# Minibinder variants against TusD

The target is the sulfurtransferase complex subunit TusD, from unclassified Gammaproteobacteria.

Target sequence: MGLFLYSCAVERSTRNKKISVKFSLVVSTSPASSQSAMTAYQFARAAVSQGHEIYRVFFYGDGVLNANSLSISPQDEKNLPQAWHNFLANNEIDSVACVSSALVRGILSSQESKRHKMADMSLCASTQIAGLGQLVDAALQSDRLVSFG

Starting binder: QREVERELLTLSQEAEAALEKIKDEEKFKELADRVYTAFMIVINHNSDSEDAIRLARKGYKKIRKRYKKKFQ

Backbone model:
Amino acid sequence: MGLFLYSCAVERSTRNKKISVKFSLVVSTSPASSQSAMTAYQFARAAVSQGHEIYRVFFYGDGVLNANSLSISPQDEKNLPQAWHNFLANNEIDSVACVSSALVRGILSSQESKRHKMADMSLCASTQIAGLGQLVDAALQSDRLVSFG
Amino acid sequence: QREVERELLTLSQEAEAALEKIKDEEKFKELADRVYTAFMIVINHNSDSEDAIRLARKGYKKIRKRYKKKFQ
Repeated sequence: MGLFLYSCAVERSTRNKKISVKFSLVVSTSPASSQSAMTAYQFARAAVSQGHEIYRVFFYGDGVLNANSLSISPQDEKNLPQAWHNFLANNEIDSVACVSSALVRGILSSQESKRHKMADMSLCASTQIAGLGQLVDAALQSDRLVSFG
Repeated sequence: QREVERELLTLSQEAEAALEKIKDEEKFKELADRVYTAFMIVINHNSDSEDAIRLARKGYKKIRKRYKKKFQ
């Protein structure tokens, strides 16, 4: 347990009364297998609607499946990857899928597909493939780093 | 596996460089806590790797040592 592990849980559990807080989110769960990916999406929408800023959404582990442009949902269910894409694009929110998580799960940009001699790409246009350097940047640039997993 | 270890070293190096610049004790603590969260995310997704856990702990230990050196 770290000396400075104080603020993350407190920030999640209370309404923020400041004019603006800059968040970054880490989403580590699949849209298909866990409610926490939907919870993260709802948090992001609420934060923006309340005047807060989202600096970056970082998809890690199974969370990279939220950035799959080829996801198909049952007719009467929300297509969460499409919802993420629309939300991120409409609000011009920076979005990253971790490269090591994405490659092993078949989530490829056109550049990564070409690099690995694959025929197809699957990454949502709102999201880029990058490494943990972008998670470090999010931690450094944000007021809060919130993990959903 | 080796990609994760390389990424942890990068995370540690960038975090240390950023923390070096911080003069204010409270801002140091806030940034250190966010960096710790990032380490924990990586560890939780790589819990089978003793090397990854060791590297993450080593990185955080350096941060604590720097805190004590700067602020006692």

All structures and changes in binding described here come from computation, and none has been measured.

## The binder's first two helices

The first variant, Ala38Ile in binder helix 2, improves predicted binding over the starting design. Alanine reaches only target Leu135, while isoleucine also meets Val136 and Leu145, so it probably fills spare room among these nonpolar side chains. The pose shifts, bringing binder Leu31 against target Ala139 and taking binder Thr37 off target Leu145. This variant becomes the parent, the best design so far, on which further swaps are made and against which they are judged.

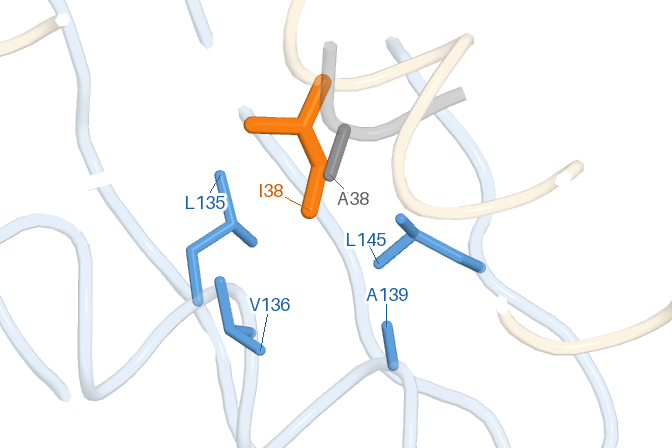
Ala38Ile beside target Leu135, Val136 and Leu145, with the old side chain gray, the new one orange and target residues blue. Dashes in these pictures mark polar contacts in a single prediction; the text goes by what most predictions agree on, which may be fewer bonds.

With Glu7Phe/Leu31Ile, computed binding goes down sharply, and the parent stays. Binder Glu7, in helix 1, hydrogen-bonds to target Tyr60 and Ser100, which phenylalanine cannot do. Binder Leu31, in helix 2, rests on target Ala139 and Leu140, where a side chain that branches earlier may fit differently. The variant has no reliable pose, and either swap could be responsible.

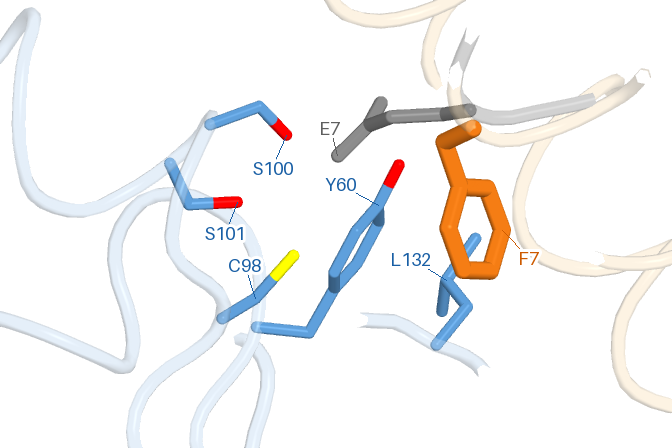
Glu7Phe, overlaid on the parent's pose, with target Tyr60, Ser100 and Leu132.

Ile41Tyr/Val42Tyr greatly reduces predicted binding and is dropped. In the parent's helix 2, Ile41 lies against target Val26, Tyr60 and Ser147, and Val42 against the same tyrosine. No trustworthy placement emerges for the variant, perhaps because adjacent aromatic rings need more room than this surface offers.

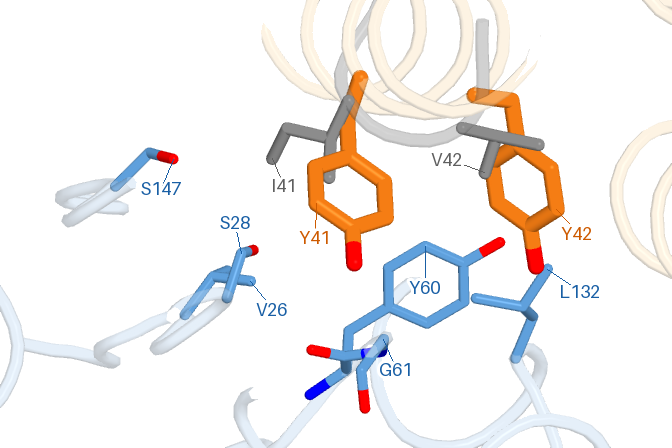
Ile41Tyr/Val42Tyr, overlaid on the parent's pose, with target Val26, Tyr60 and Ser147.

Ala15Met/Arg34Glu sends computed binding far down, so the parent is kept. Binder Ala15, in helix 1, only grazes target Val136, while binder Arg34, in helix 2, hydrogen-bonds to the backbone of target Ala139, Ser142 and Asp143. Glutamate cannot donate such bonds and would bring negative charge near Asp143. That is a plausible cause, but the variant's pose is too uncertain to read, and methionine may contribute.

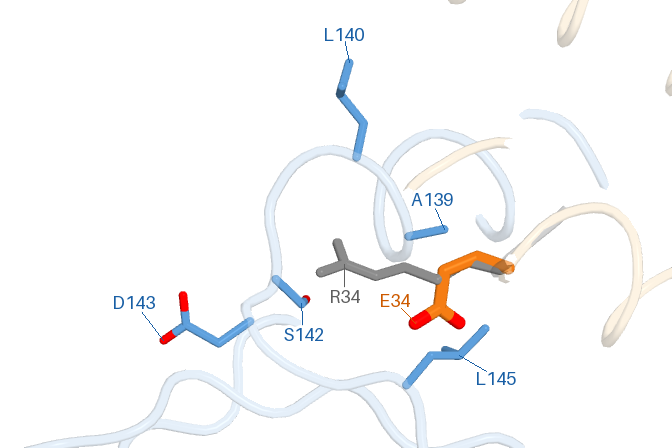
Arg34Glu, overlaid on the parent's pose, with target Ala139, Ser142 and Asp143.

## Around target Leu132, Val136 and Leu140

For Leu11Ile/Leu31Phe/Arg34Asn, predicted binding is greatly improved, and this variant becomes the parent. In helix 1, Ile11 settles against target Leu132, which leucine only brushed. Binder Phe31 keeps target Ala139 and Leu140 and adds Val136. Binder Asn34 gives up arginine's bonds to target Ser142 and Asp143, but still bonds to the Ala139 backbone and now touches Leu145.

The pose shifts too. Binder Ile22 reaches target Leu140, binder Lys27 bonds to that residue's backbone, and binder Glu3 bonds to target Ser100. Fuller coverage of the nonpolar surface may explain the gain, though no single swap can be credited.

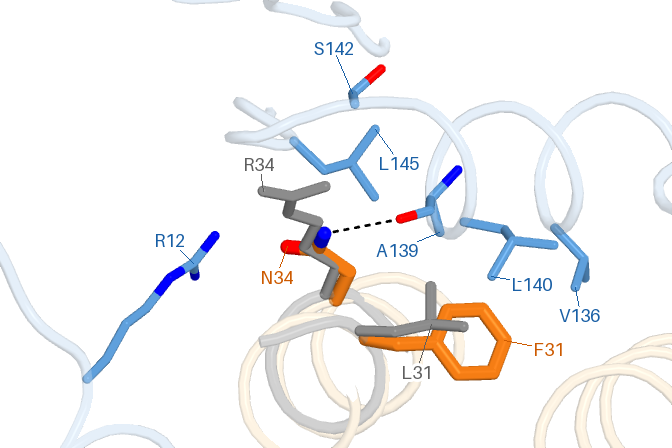
Arg34Asn and Leu31Phe, with the old binder overlaid on the new pose, beside target Val136, Ala139, Leu140 and Leu145.

Glu7Lys/Ala18Phe, both in helix 1, reduces predicted binding and is not kept. Binder Phe18 adds target Val136 to alanine's contact with Leu140. Binder Lys7 still touches target Leu132 but loses glutamate's hydrogen bonds to Tyr60 and Ser100, and the bond from binder Glu3 to that serine also goes. Those hydroxyl groups seem to suit an acceptor at position 7, although the swaps are not tested separately.

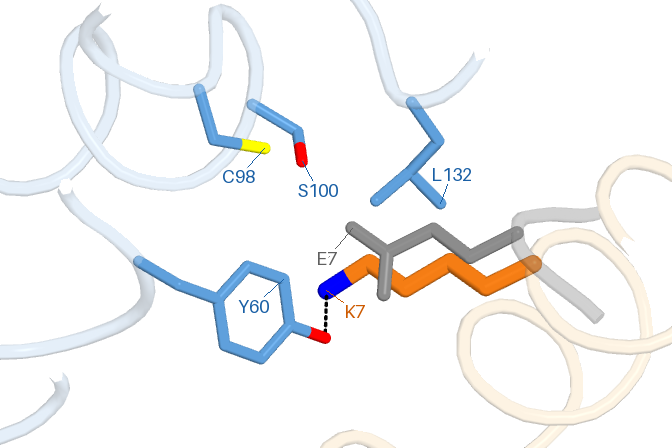
Glu7Lys with target Tyr60, Ser100 and Leu132.

The single swap Ala32Met lowers computed binding steeply, leaving the parent in place. Binder Ala32, in helix 2, has no lasting contact with the target. The variant binds in a different modelled pose, with Met32 against target Ser100 and its backbone bonded to target Tyr60. The larger side chain may disturb the binder's own packing, but the contacts do not establish why the pose changes.

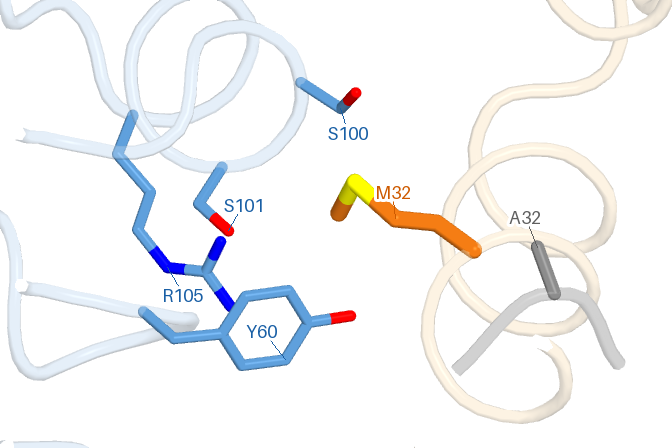
Ala32Met, with the old binder overlaid on the new pose, near target Tyr60 and Ser100.

Predicted binding is much reduced by Glu30Gly/Phe31Trp, which is discarded. Glycine at binder position 30 removes a negative charge close to target Asp143, but it also tends to destabilize helices. Binder Trp31 touches only target Leu140, giving up Val136 and Ala139, and the bond from binder Lys27 to the target backbone disappears. A looser helix or an oversized ring could each account for the result.

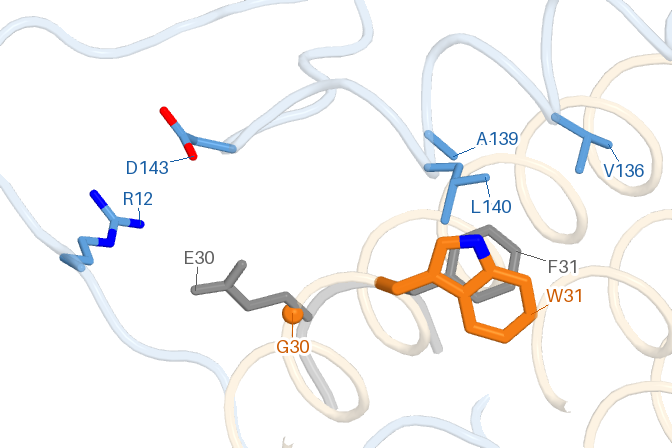
Phe31Trp and Glu30Gly with target Val136, Ala139, Leu140 and Asp143.

Computed binding goes down with Phe31Tyr/Ile53Leu, and the parent stands. Binder position 53, in helix 3, makes no persistent target contact with either side chain. Binder Tyr31 holds target Ala139 and Leu140 but loses Val136, while binder Ile22 leaves Leu140. The added hydroxyl may be poorly accommodated on this nonpolar patch.

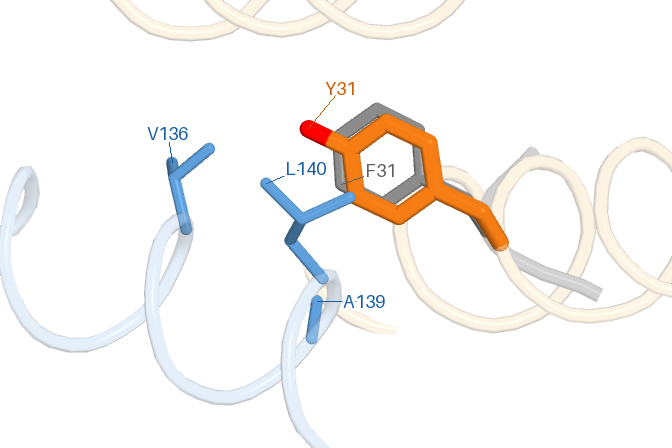
Phe31Tyr against target Val136, Ala139 and Leu140.

## Around target Ser100, Tyr60 and Leu145

Glu3Gln/Tyr60Gln/Arg64Lys leaves predicted binding about the same and is not carried forward. Binder Gln3, in helix 1, touches target Ser100 without glutamate's hydrogen bond, which suggests that bond is dispensable. In helix 3, the binder's own Tyr60 skims target Phe4 and its replacement skims Leu3, while position 64 stays out of regular contact.

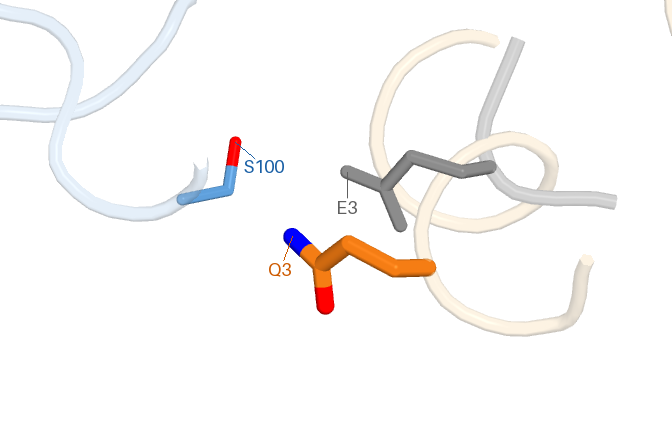
Glu3Gln beside target Ser100.

Ile41Val/His45Val improves predicted binding and gives a new parent. Binder Val41 keeps target Val26 and Tyr60 but releases Ser147, and binder Val45 keeps target Tyr60 but releases Gly61. Elsewhere, binder Asn34 gains target Arg144. Both swapped positions touch less than before, so their contacts do not readily explain the gain. Compact side chains may let helix 2 sit more comfortably, consistent with the earlier result for the tyrosine pair.

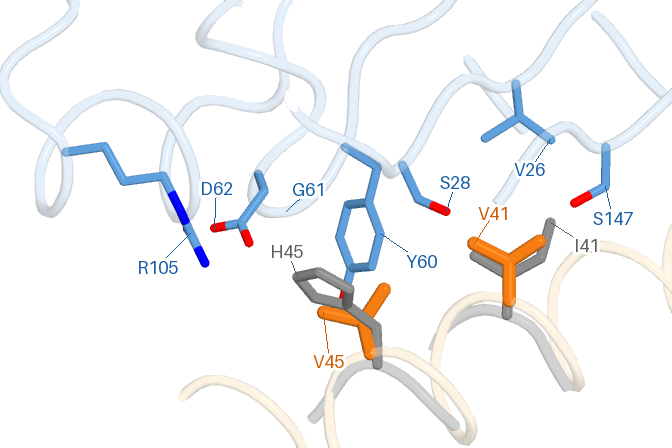
Ile41Val/His45Val with target Val26, Tyr60, Gly61 and Ser147.

With Asn34Gln/Ile38Met/Val41Met, predicted binding is essentially unchanged, so the parent remains. Binder Gln34 still touches target Ala139 and Leu145 but loses asparagine's bonds to their backbone. Binder Met38 covers the same residues as isoleucine, and binder Met41 adds target Leu135. Extra packing may offset the lost bonds, and position 41 appears able to accept a longer chain if it is flexible.

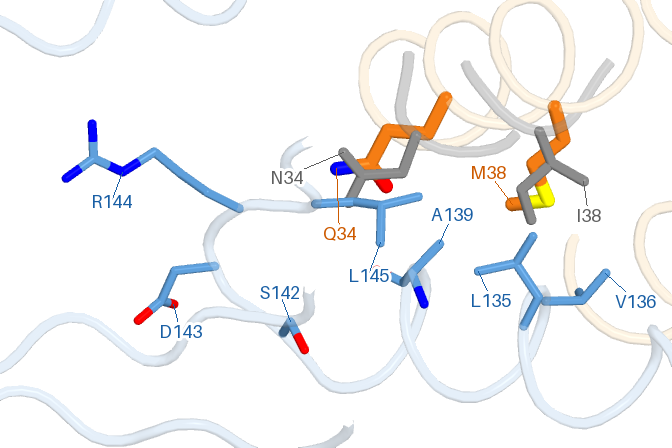
Asn34Gln and Ile38Met with target Leu135, Val136, Ala139 and Leu145.

## The binder's face toward target Val136 and Leu140

Glu14Tyr/Phe31Tyr brings computed binding down and is set aside. In helix 1, Tyr14 lies against target Val136 just as glutamate does. Binder Tyr31 retains only target Leu140, and binder Lys27 loses its bond to that residue's backbone, although binder Asn34 gains one to the backbone of target Ser142. Tyr31 has now lost Val136 alongside different companion swaps, which makes it the likelier cause.

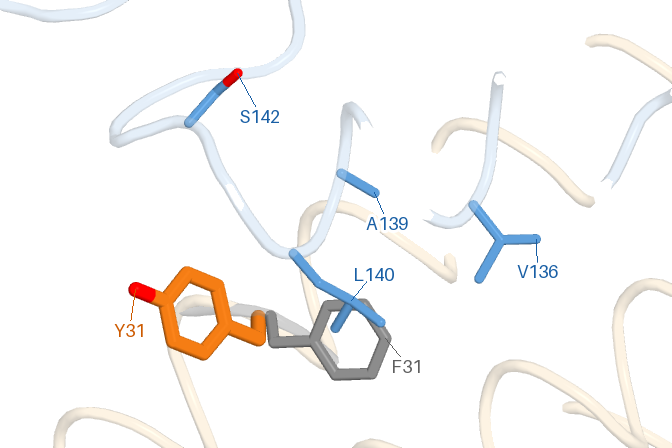
Phe31Tyr with target Val136, Ala139, Leu140 and Ser142.

Ile11Val makes no appreciable difference to predicted binding, and the parent keeps its isoleucine. Both side chains touch target Leu132 and Val136, so the shorter branched residue seems sufficient here.

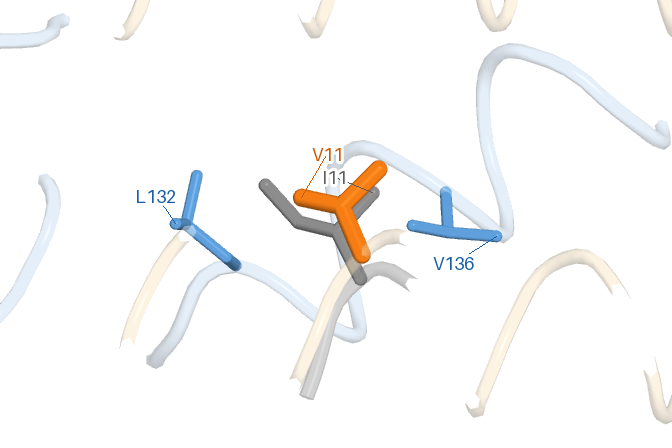
Ile11Val against target Leu132 and Val136.

Predicted binding is reduced for Ile22Ser/Phe31Asn, which is not retained. Ile22, in the loop after binder helix 1, rests on target Leu140, and serine loses that contact. Binder Asn31 keeps Leu140 but no longer covers target Val136 or Ala139. Both swaps put small polar groups where nonpolar ones lay against the target, probably leaving this patch less well buried.

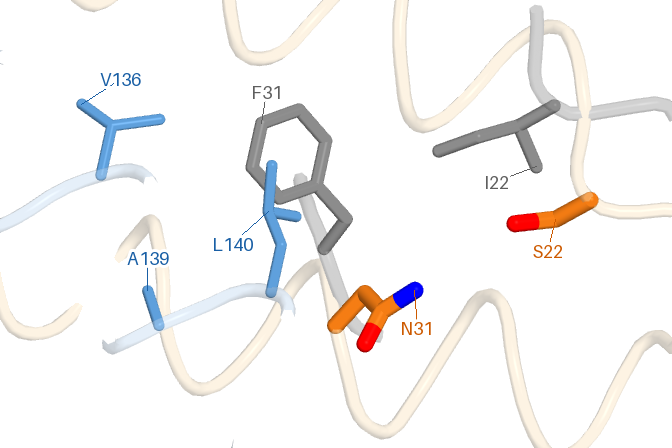
Phe31Asn and Ile22Ser with target Val136, Ala139 and Leu140.

## The rim and the binder's outer surface

Computed binding goes up with Glu3Gln/Glu30Arg, and this variant becomes the parent. Binder Gln3 only brushes target Ser100. At binder position 30, a glutamate sitting close to the like charge of target Asp143 gives way to an arginine that forms a salt bridge with it. Binder Asn34 also gains a bond to the backbone of target Ser142. The charge reversal is the likelier source of the gain, since Glu3Gln appeared earlier in a neutral variant, but it is not tested alone.

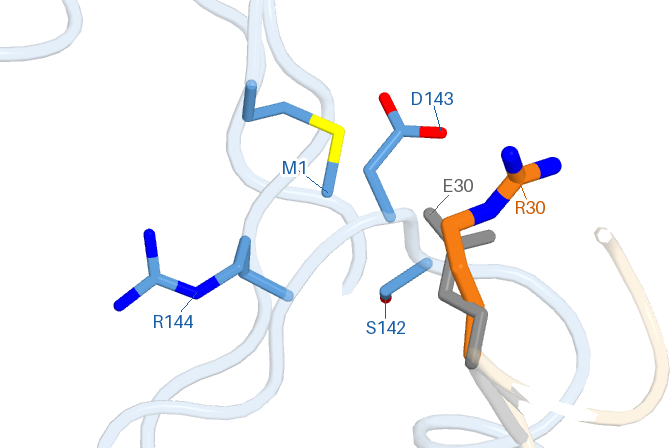
Glu30Arg near target Ser142, Asp143 and Arg144.

Glu20Lys/Lys68Arg leaves computed binding level, and the parent is unchanged. Binder position 20, in helix 1, and position 68, in helix 3, have no sustained target contact before or after. Reversing a charge seems to matter little without a partner nearby.

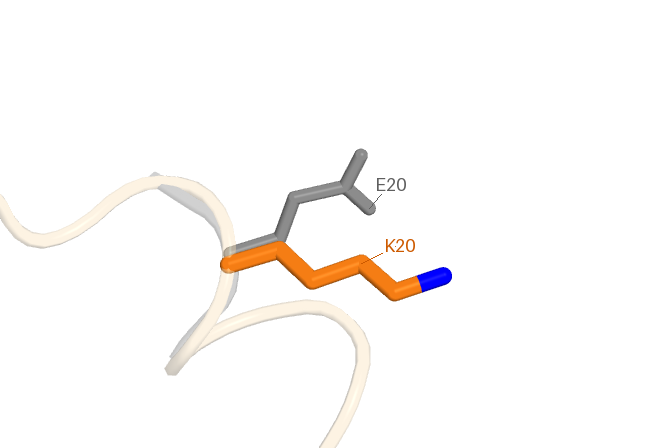
Glu20Lys, with the old binder overlaid on the new pose and no target residue close enough to draw.

For Asn46His/Lys68Arg, predicted binding is again about the same, and neither swap is adopted. The pose shifts, yet His46 in binder helix 2 hydrogen-bonds to target Tyr60 as asparagine does, so either polar side chain appears to serve. Binder Arg68 stays clear of the target.

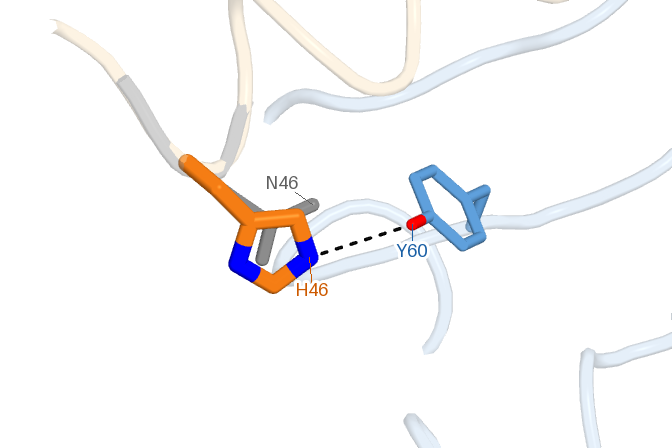
Asn46His, with the old binder overlaid on the new pose, beside target Tyr60.

Leu9Glu/Thr37Glu/Asn44Arg has no clear effect on predicted binding, so the parent holds. Binder Glu37 keeps threonine's contact with target Leu145 and adds a hydrogen bond to Ser147. Binder Arg44 just reaches target Ser147 and Gly149, while position 9 remains off the interface. The new bond may bring little because both partners could otherwise bond to water.

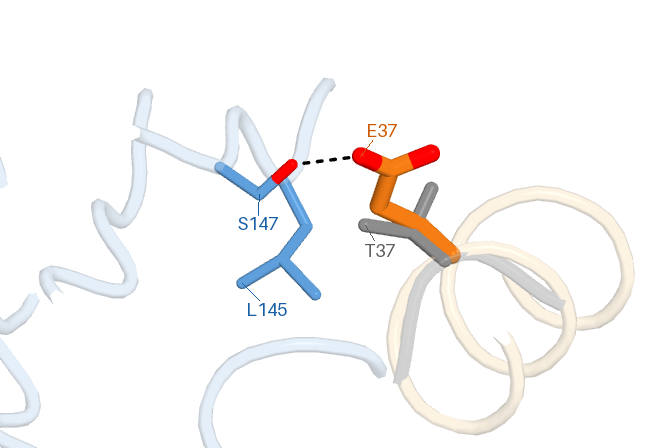
Thr37Glu with target Leu145 and Ser147.

## What TusD wants from a binder

The best design overall is the Glu3Gln/Glu30Arg variant, which also inherits Leu11Ile, Leu31Phe, Arg34Asn, Ala38Ile, Ile41Val and His45Val. Its predicted binding is greatly improved over the start, and its interface is modelled with confidence.

Final binder: QRQVERELLTISQEAEAALEKIKDEEKFKRFADNVYTIFMVVINVNSDSEDAIRLARKGYKKIRKRYKKKFQ

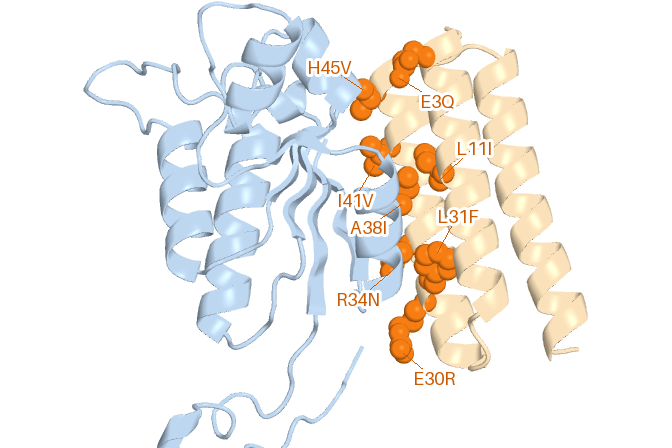
The final complex, with the target pale blue, the binder pale orange and side chains that differ from the start as orange spheres.

The predictions favor nonpolar side chains over the target's Leu132 to Leu140 helix and nearby Leu145. Binder position 38 prefers isoleucine to alanine, the only gain traced to a single swap, and appears to tolerate methionine. Position 31 does best with phenylalanine, spanning target Val136, Ala139 and Leu140. Isoleucine or valine serves at binder position 11, and binder Ile22 helps cover target Leu140. Against target Val26 and Tyr60, the favored arrangement is a compact set of valines at binder positions 41, 42 and 45.

Around that core, the predictions favor polar residues with matching partners. Binder Glu7 bonds to target Tyr60 and Ser100, and asparagine or histidine at binder position 46 bonds to the same tyrosine. Binder Asn34 engages the target backbone at Ala139, Ser142 and Leu145, while binder Arg30 pairs with target Asp143.

The predictions argue against methionine at binder position 32 and paired tyrosines at 41 and 42. With less certainty, because other swaps came along, they also disfavor replacing binder Glu7, placing an acid near target Asp143, or putting isoleucine, tryptophan, tyrosine or asparagine at binder position 31.